Side-chain replacements in a minibinder against bacterial FAD-dependent thymidylate synthase

The binder covered a surface of bacterial FAD-dependent thymidylate synthase where a loop rich in serine and threonine adjoined a helix bearing both nonpolar and charged side chains. All structures and binding effects described here were computed, and none was measured.

Target sequence: MAINENMSNSVELLGHYGSDTVHAQSAWTSTSRDLTEDKLARVDKLLKMLASEGHHTPFEKSGLHFLVNVDQATHIHLLKHRVGVSINGESARYKELKEDKMMWPADWSGVWKDKLRMYTEEGNKLYHEALEYFSPILGRKRAKESARFFKTFNSQISMDIMFNWRSFYHFQKLRNSPDAQKEVRELAEEMLNQVKNIEGNPFEKTIKAFGL

Starting 94-residue binder: GEKLPENLDNVTEEDLRKAFKKYLKIADKYKKEKAKYGDNPKLSEQDKKDYRLVFRILMAYIEQNPDIDEDGEFSPKMIDKFLLGIVDFYDEMI

The two are predicted to dock like this:
């Protein structure tokens, strides 16, 4: 299959658990958990207070589950998020990367994208050749972990990531900002957009409370 | 005046009682200022700081006490009313 010059990192929201009311109910855990009309009328104000006053424990009572396909630099940045985040990902050390999935910088000229494509294709070729050549010589484990040096940094891997809202906000704060690398910021923004587009908008007040 | 705890690692019923009394005083000040000056009441920076601390004390107490005595001074019903009262005035206090 020809490499698509418009390929980018990708995000799929696999599922979610929770809502504004689930977050609010967590704040009432020791009292009545019933959401009376009085409590429902005040959910937006309660969530705003919890967020602004730094009482974020109730926001751990949710889940946002993503499958992403990302370049190696983005992968490294995602792995730094450990608190309240569950990550499983492909590793070229232990698994042959049989698909040649690549990210292309959208803001490069066609000439420079072509140069990167040619370099990448040669790297992919050498990766598969070296892996095949060295497997009987060095053993498959050593061949896999070393042949990956031919893979270019725009090589993509899949990662399965589970956040709660508190850890998701921390991720958005750090990565959905002008100071983040463009590709990482774009990934973070797409994740947020997919959360905002969940049918029924279940986190509408939580999103507003955190200024997202 | 009543001094509120700075360390919230072990919030007692006495601490909550002090917080409730402080809340009532601040709420009364707010109502009097609003009645006198309309929608622009002026509360001191200390009153605003205390109001935030009252909220944090209440939330710490709730989290630390999963089995609140329904027949006690701060029953679940009373705590719900206290929290709702705090929430009602938060935007105006802060």

Binder helix 2 set Phe55 and Met59 against target Leu50 and its neighbours, while helix 3 ran along target Lys39 to Glu53. Each mutant was made from, and compared with, the current lead, initially the starting design. All replacements were in the binder.

1. The helix 3 replacement p.Leu84Ile gave a predicted gain and became the current lead. Leucine had touched target Lys39 and Arg42, whereas isoleucine touched Trp28 and Arg42. Branching nearer the backbone may have suited the aromatic ring. Binder Glu63 also acquired a hydrogen bond to target Thr57.

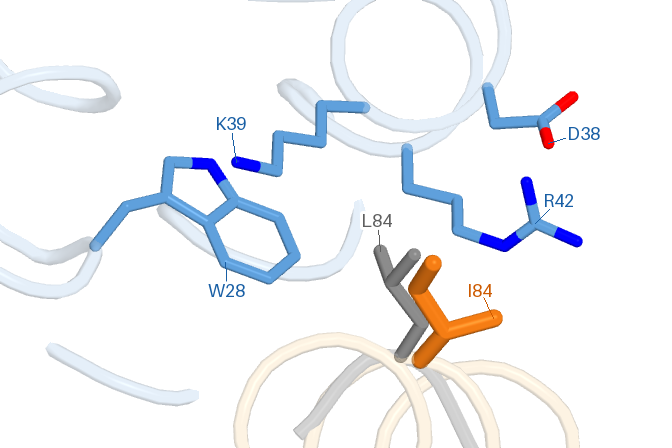
p.Leu84Ile, with the old side chain gray, the new one orange, and target Trp28, Asp38, Lys39 and Arg42 blue. Dashes in these pictures mark polar contacts in a single prediction; the text counts only contacts that most of the models share.

2. Together, p.Pro5Thr, p.Arg56Lys and p.Asp91Tyr produced a predicted gain and were carried forward. Loop position 5 lay outside the interface. In helix 2, Lys56 added a salt bridge to target Glu53, which arginine had simply rested against. In helix 3, Asp91 had grazed target Lys45, while the larger tyrosine lay against Lys48 and Met49. Either interface change could have helped.

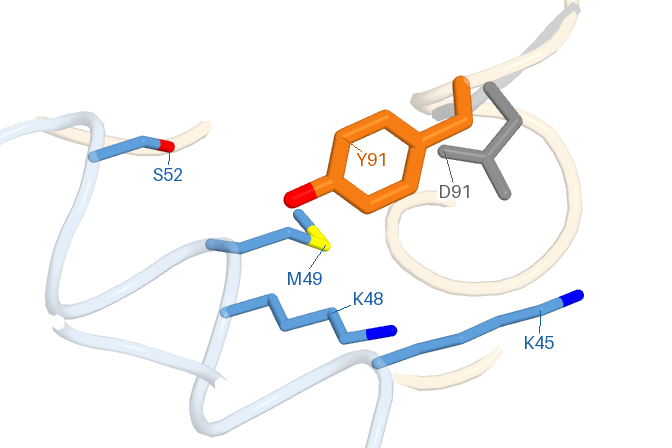
p.Asp91Tyr with target Lys45, Lys48, Met49 and Ser52.

3. Combining p.Phe55Ile, p.Asp80Phe and p.Val87Tyr caused a large predicted loss. The binder could not be placed reliably. Removing the ring from target Leu46, Met49 and Leu50, removing the charge paired with target Lys39, or crowding the valine's site might each have contributed.

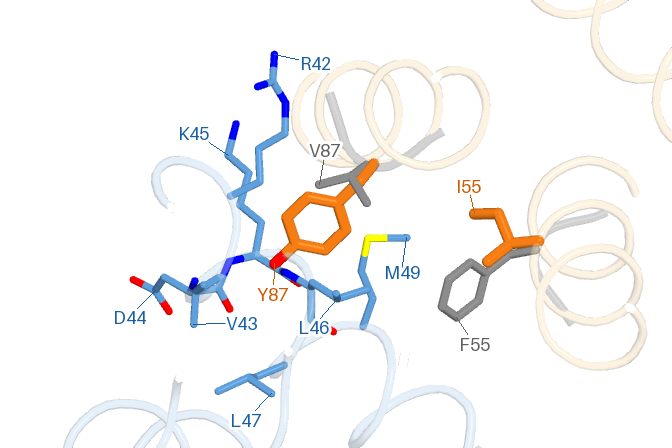
p.Val87Tyr and p.Phe55Ile overlaid on the earlier pose, with target Arg42 through Leu47 and Met49.

4. A predicted loss followed p.Ile86Leu in helix 3. Both isomers only brushed target Met49, so their own contacts offered no explanation. Nearby, target Leu46 exchanged binder Phe55 for Val87 as a partner.

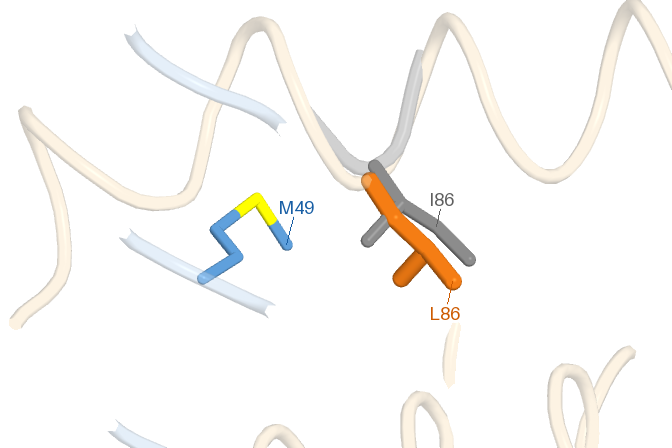
p.Ile86Leu beside target Met49.

5. The mutant carrying p.Glu13Leu, p.Asp28Lys and p.Asp69Glu showed a predicted gain and became the current lead. Positions 13 and 28 in helix 1 and loop position 69 made no lasting target contact before or after. The binder became less negative, but the contacts did not explain the gain.

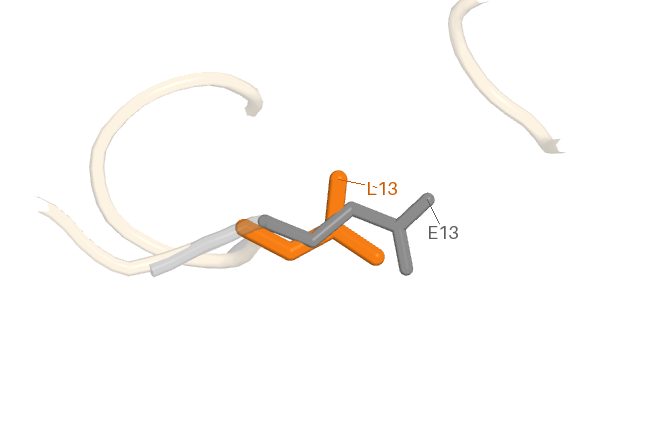
p.Glu13Leu, with no target residue near enough to draw.

6. On this new background, p.Ile86Leu gave a predicted loss. Contact with target Met49 stayed marginal, binder Phe55 again left target Leu46, and binder Val87 shifted from target Arg42 and Met49 to Leu46. Position 86 may therefore have influenced how its neighbours packed.

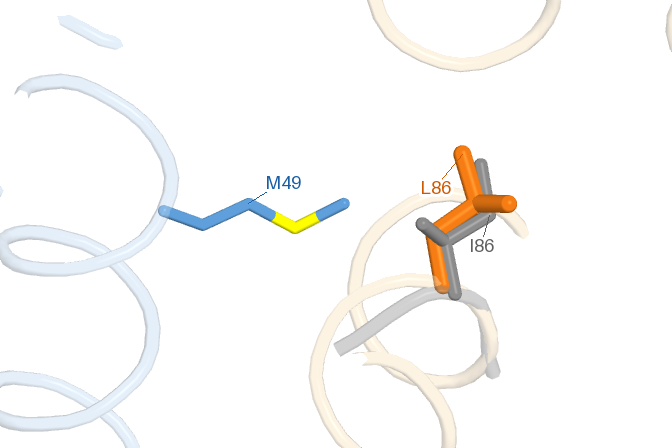
p.Ile86Leu and target Met49.

7. The helix 3 replacements p.Asp80Gln, p.Leu83Phe and p.Tyr91Trp brought a large predicted loss. Both new rings reached more of the target, but neutral Gln80 gave up the aspartate's salt bridge to target Lys39 and hydrogen bond to Ser32. Binder Lys56 also parted from target Glu53. The added packing apparently failed to compensate.

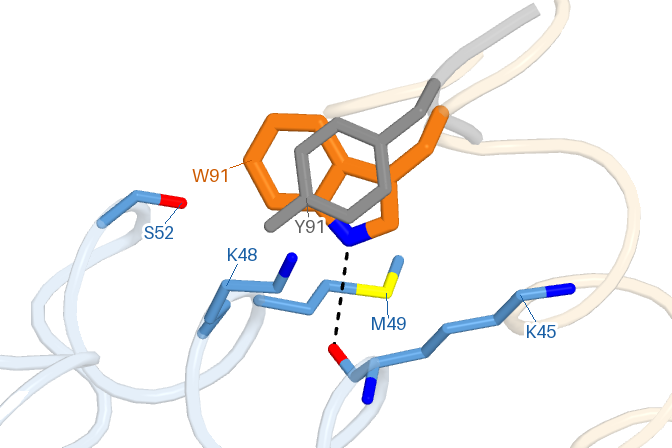
p.Tyr91Trp with target Lys45, Lys48, Met49 and Ser52.

8. With p.Glu63Arg, p.Glu70Asp and p.Ile79Met, the predicted loss was large. In helix 2, Glu63 had rested on target His55 and hydrogen-bonded to Thr57; the longer, positive arginine scarcely reached either. Positions 70 and 79 had little or no target contact, making the charge reversal a plausible but unisolated cause.

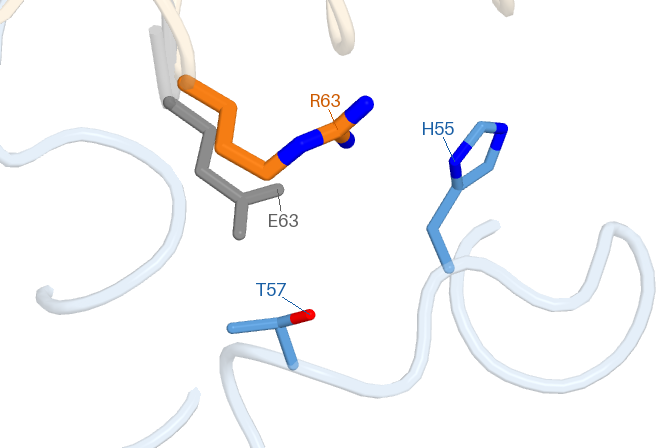
p.Glu63Arg with target His55 and Thr57.

9. In helix 3, p.Tyr90Lys led to a predicted loss. Tyrosine had lain across target Met49 and Glu53, hydrogen-bonding to the latter. Lysine retained the methionine contact and formed a salt bridge with the glutamate, but binder Lys56 lost its own bridge there, suggesting competition for one carboxylate.

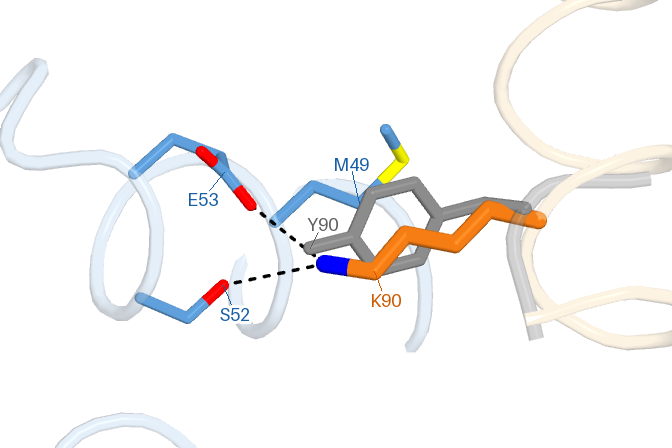
p.Tyr90Lys with target Met49, Ser52 and Glu53.

10. Introducing p.Met59Leu, p.Pro76Gln and p.Tyr91Glu resulted in a large predicted loss. The shorter Leu59 no longer reached target Ala27, and Glu91 lacked the ring's packing against target Lys45 and Met49. A new hydrogen bond from Gln76 to target Thr31 seemingly could not offset the reduced nonpolar contact.

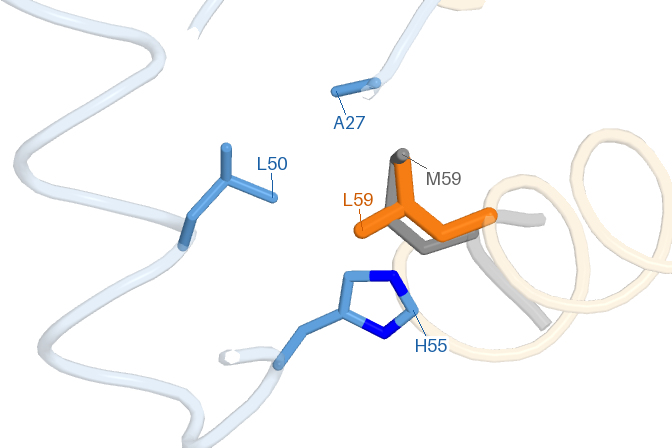
p.Met59Leu with target Ala27, Leu50 and His55.

11. The set p.Phe55Arg, p.Glu63His and p.Tyr90Lys incurred a large predicted loss, and no dependable complex emerged. Lys90 had already been unfavorable alone. Placing a charge against target Leu46, Met49 and Leu50, and removing the glutamate bonded to target Thr57, probably added to the cost.

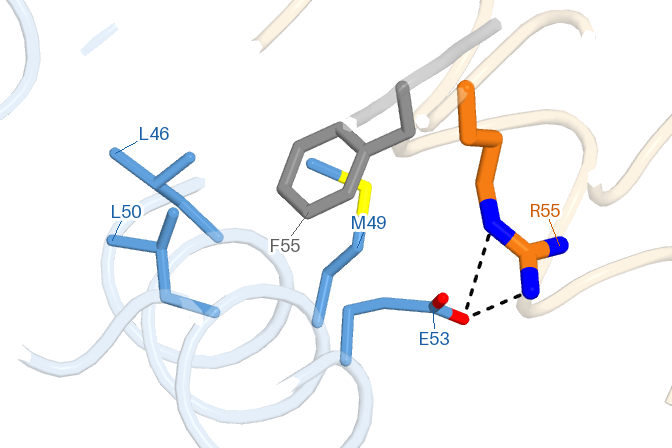
p.Phe55Arg with target Leu46, Met49, Leu50 and Glu53.

12. For p.Ala27Glu in binder helix 1, the outcome was a predicted loss. Neither side chain engaged the target steadily. Contacts along the target loop from Thr29 to Thr31 were rearranged, without clearly accounting for the result.

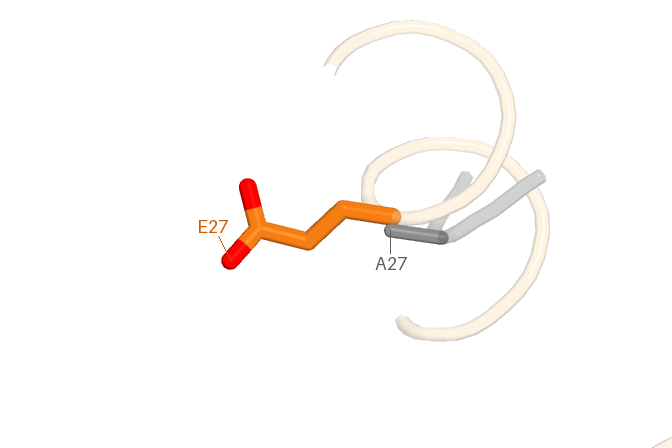
p.Ala27Glu, with no target residue within drawing range.

13. The replacements p.Ile62Met, p.Glu63Gln and p.Ile86Val yielded a large predicted loss. Position 62 in helix 2 moved from target Thr29 to Trp28, perhaps displacing binder Ile84, which lost that contact. Gln63 did not retain the hydrogen bond to target Thr57, and position 86 remained peripheral. Their effects could not be separated.

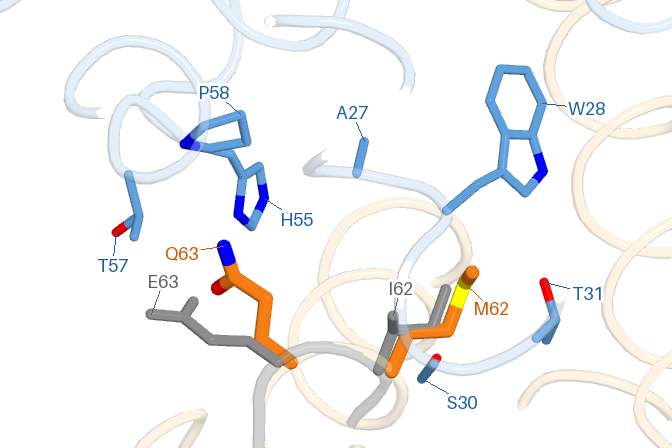
p.Ile62Met and p.Glu63Gln with target residues including Trp28, Ser30, His55 and Thr57.

14. Alone, p.Phe55Tyr produced a large predicted loss. Tyrosine hydrogen-bonded to target His55 but left target Leu46 and Leu50. The links from binder Lys56 to target Glu53 and from binder Glu63 to target Thr57 also broke. The leucine patch appeared to tolerate an added hydroxyl poorly.

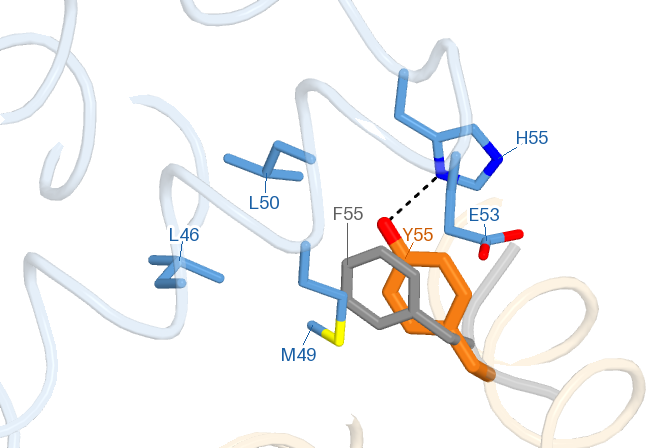
p.Phe55Tyr with target Leu46, Met49, Leu50, Glu53 and His55.

15. Jointly, p.Lys28Asp, p.Ile86Leu and p.Tyr91Glu registered a predicted loss. Glu91 traded aromatic packing for a salt bridge to target Lys48, while binder position 28 stayed clear of the interface. Because Leu86 had been unfavorable alone, the loss could not be assigned to that trade.

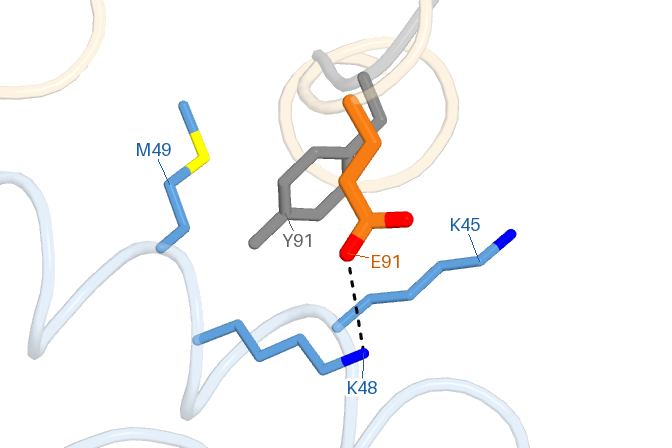
p.Tyr91Glu with target Lys45, Lys48 and Met49.

16. After p.Tyr91Phe, predicted binding was essentially unchanged, and the current lead kept tyrosine. Phenylalanine preserved the packing against target Lys45 and Met49 and added Lys48, suggesting that the ring mattered more than its hydroxyl.

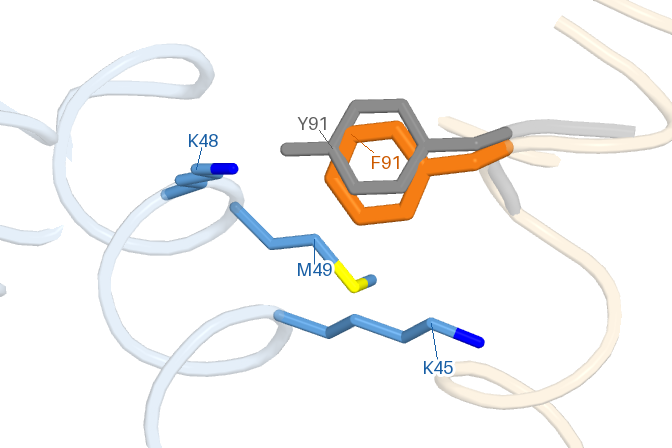
p.Tyr91Phe with target Lys45, Lys48 and Met49.

17. The mutant with p.Phe55Lys, p.Ile62Tyr and p.Asp80Ser suffered a large predicted loss, leaving its binding geometry uncertain. Lysine would have brought charge to the target's leucine patch, tyrosine would have added bulk near target Thr29, and serine could not form a salt bridge to target Lys39.

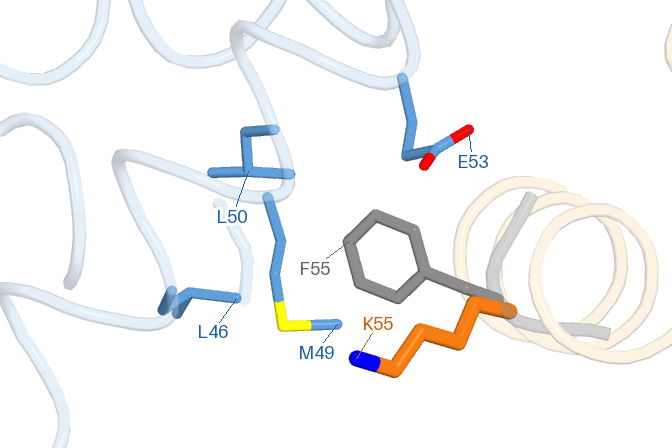
p.Phe55Lys overlaid on the earlier pose, with target Leu46, Met49, Leu50 and Glu53.

18. Combined, p.Ile68Asn, p.Leu83Tyr and p.Val87Gln gave a large predicted loss and no trustworthy placement. Loop residue Ile68 had been peripheral, but Leu83 had met target Trp28, and Val87 had sat among target Arg42, Lys45 and Met49. Larger, more polar side chains may have disrupted that face of helix 3.

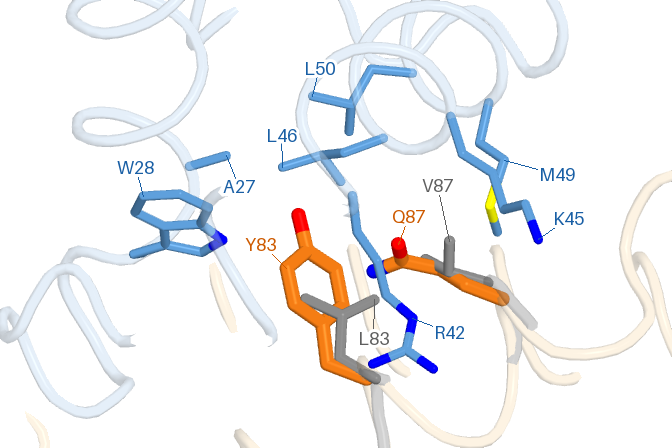
p.Val87Gln and p.Leu83Tyr with target residues including Trp28, Arg42, Lys45 and Met49.

The best design was mutant 5, which carried p.Pro5Thr, p.Glu13Leu, p.Asp28Lys, p.Arg56Lys, p.Asp69Glu, p.Leu84Ile and p.Asp91Tyr. It showed a large predicted gain over the start and a confidently modelled interface.

Final sequence: GEKLTENLDNVTLEDLRKAFKKYLKIAKKYKKEKAKYGDNPKLSEQDKKDYRLVFKILMAYIEQNPDIEEDGEFSPKMIDKFLIGIVDFYYEMI

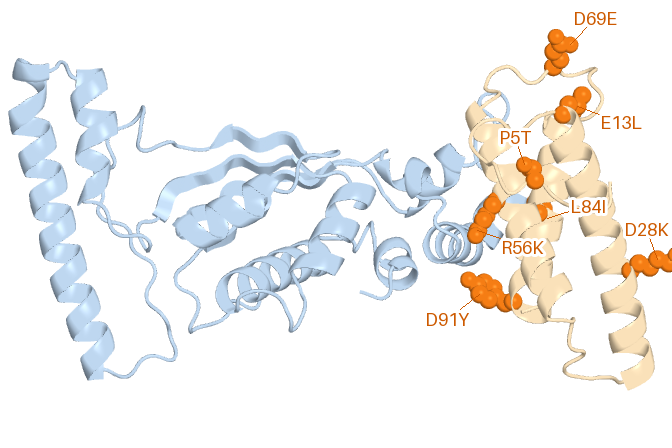
The final complex, with the target pale blue, the binder pale orange and side chains differing from the start as orange spheres.

The predictions favored a nonpolar centre in helix 2, with Phe55 against target Leu46, Met49 and Leu50, and Met59 reaching target Ala27. In helix 3, they favored aliphatic Leu83 and Ile84 on target Trp28, compact Val87, and rings beside target Met49: tyrosine at 90 and tyrosine or phenylalanine at 91. Around this centre, binder Arg52 and Lys56 paired with target Glu53, binder Asp80 and Asp88 with target Lys39 and Arg42 respectively, and binder Glu63 with target Thr57.

Single replacements argued against binder Tyr55, Leu86, Lys90 and Glu27. Combined replacements suggested, less certainly, avoiding positive charge at 55, bulk at 83 and 87, and removal of the carboxylates at 63 and 80. New polar bonds were generally not favored when they cost existing nonpolar packing.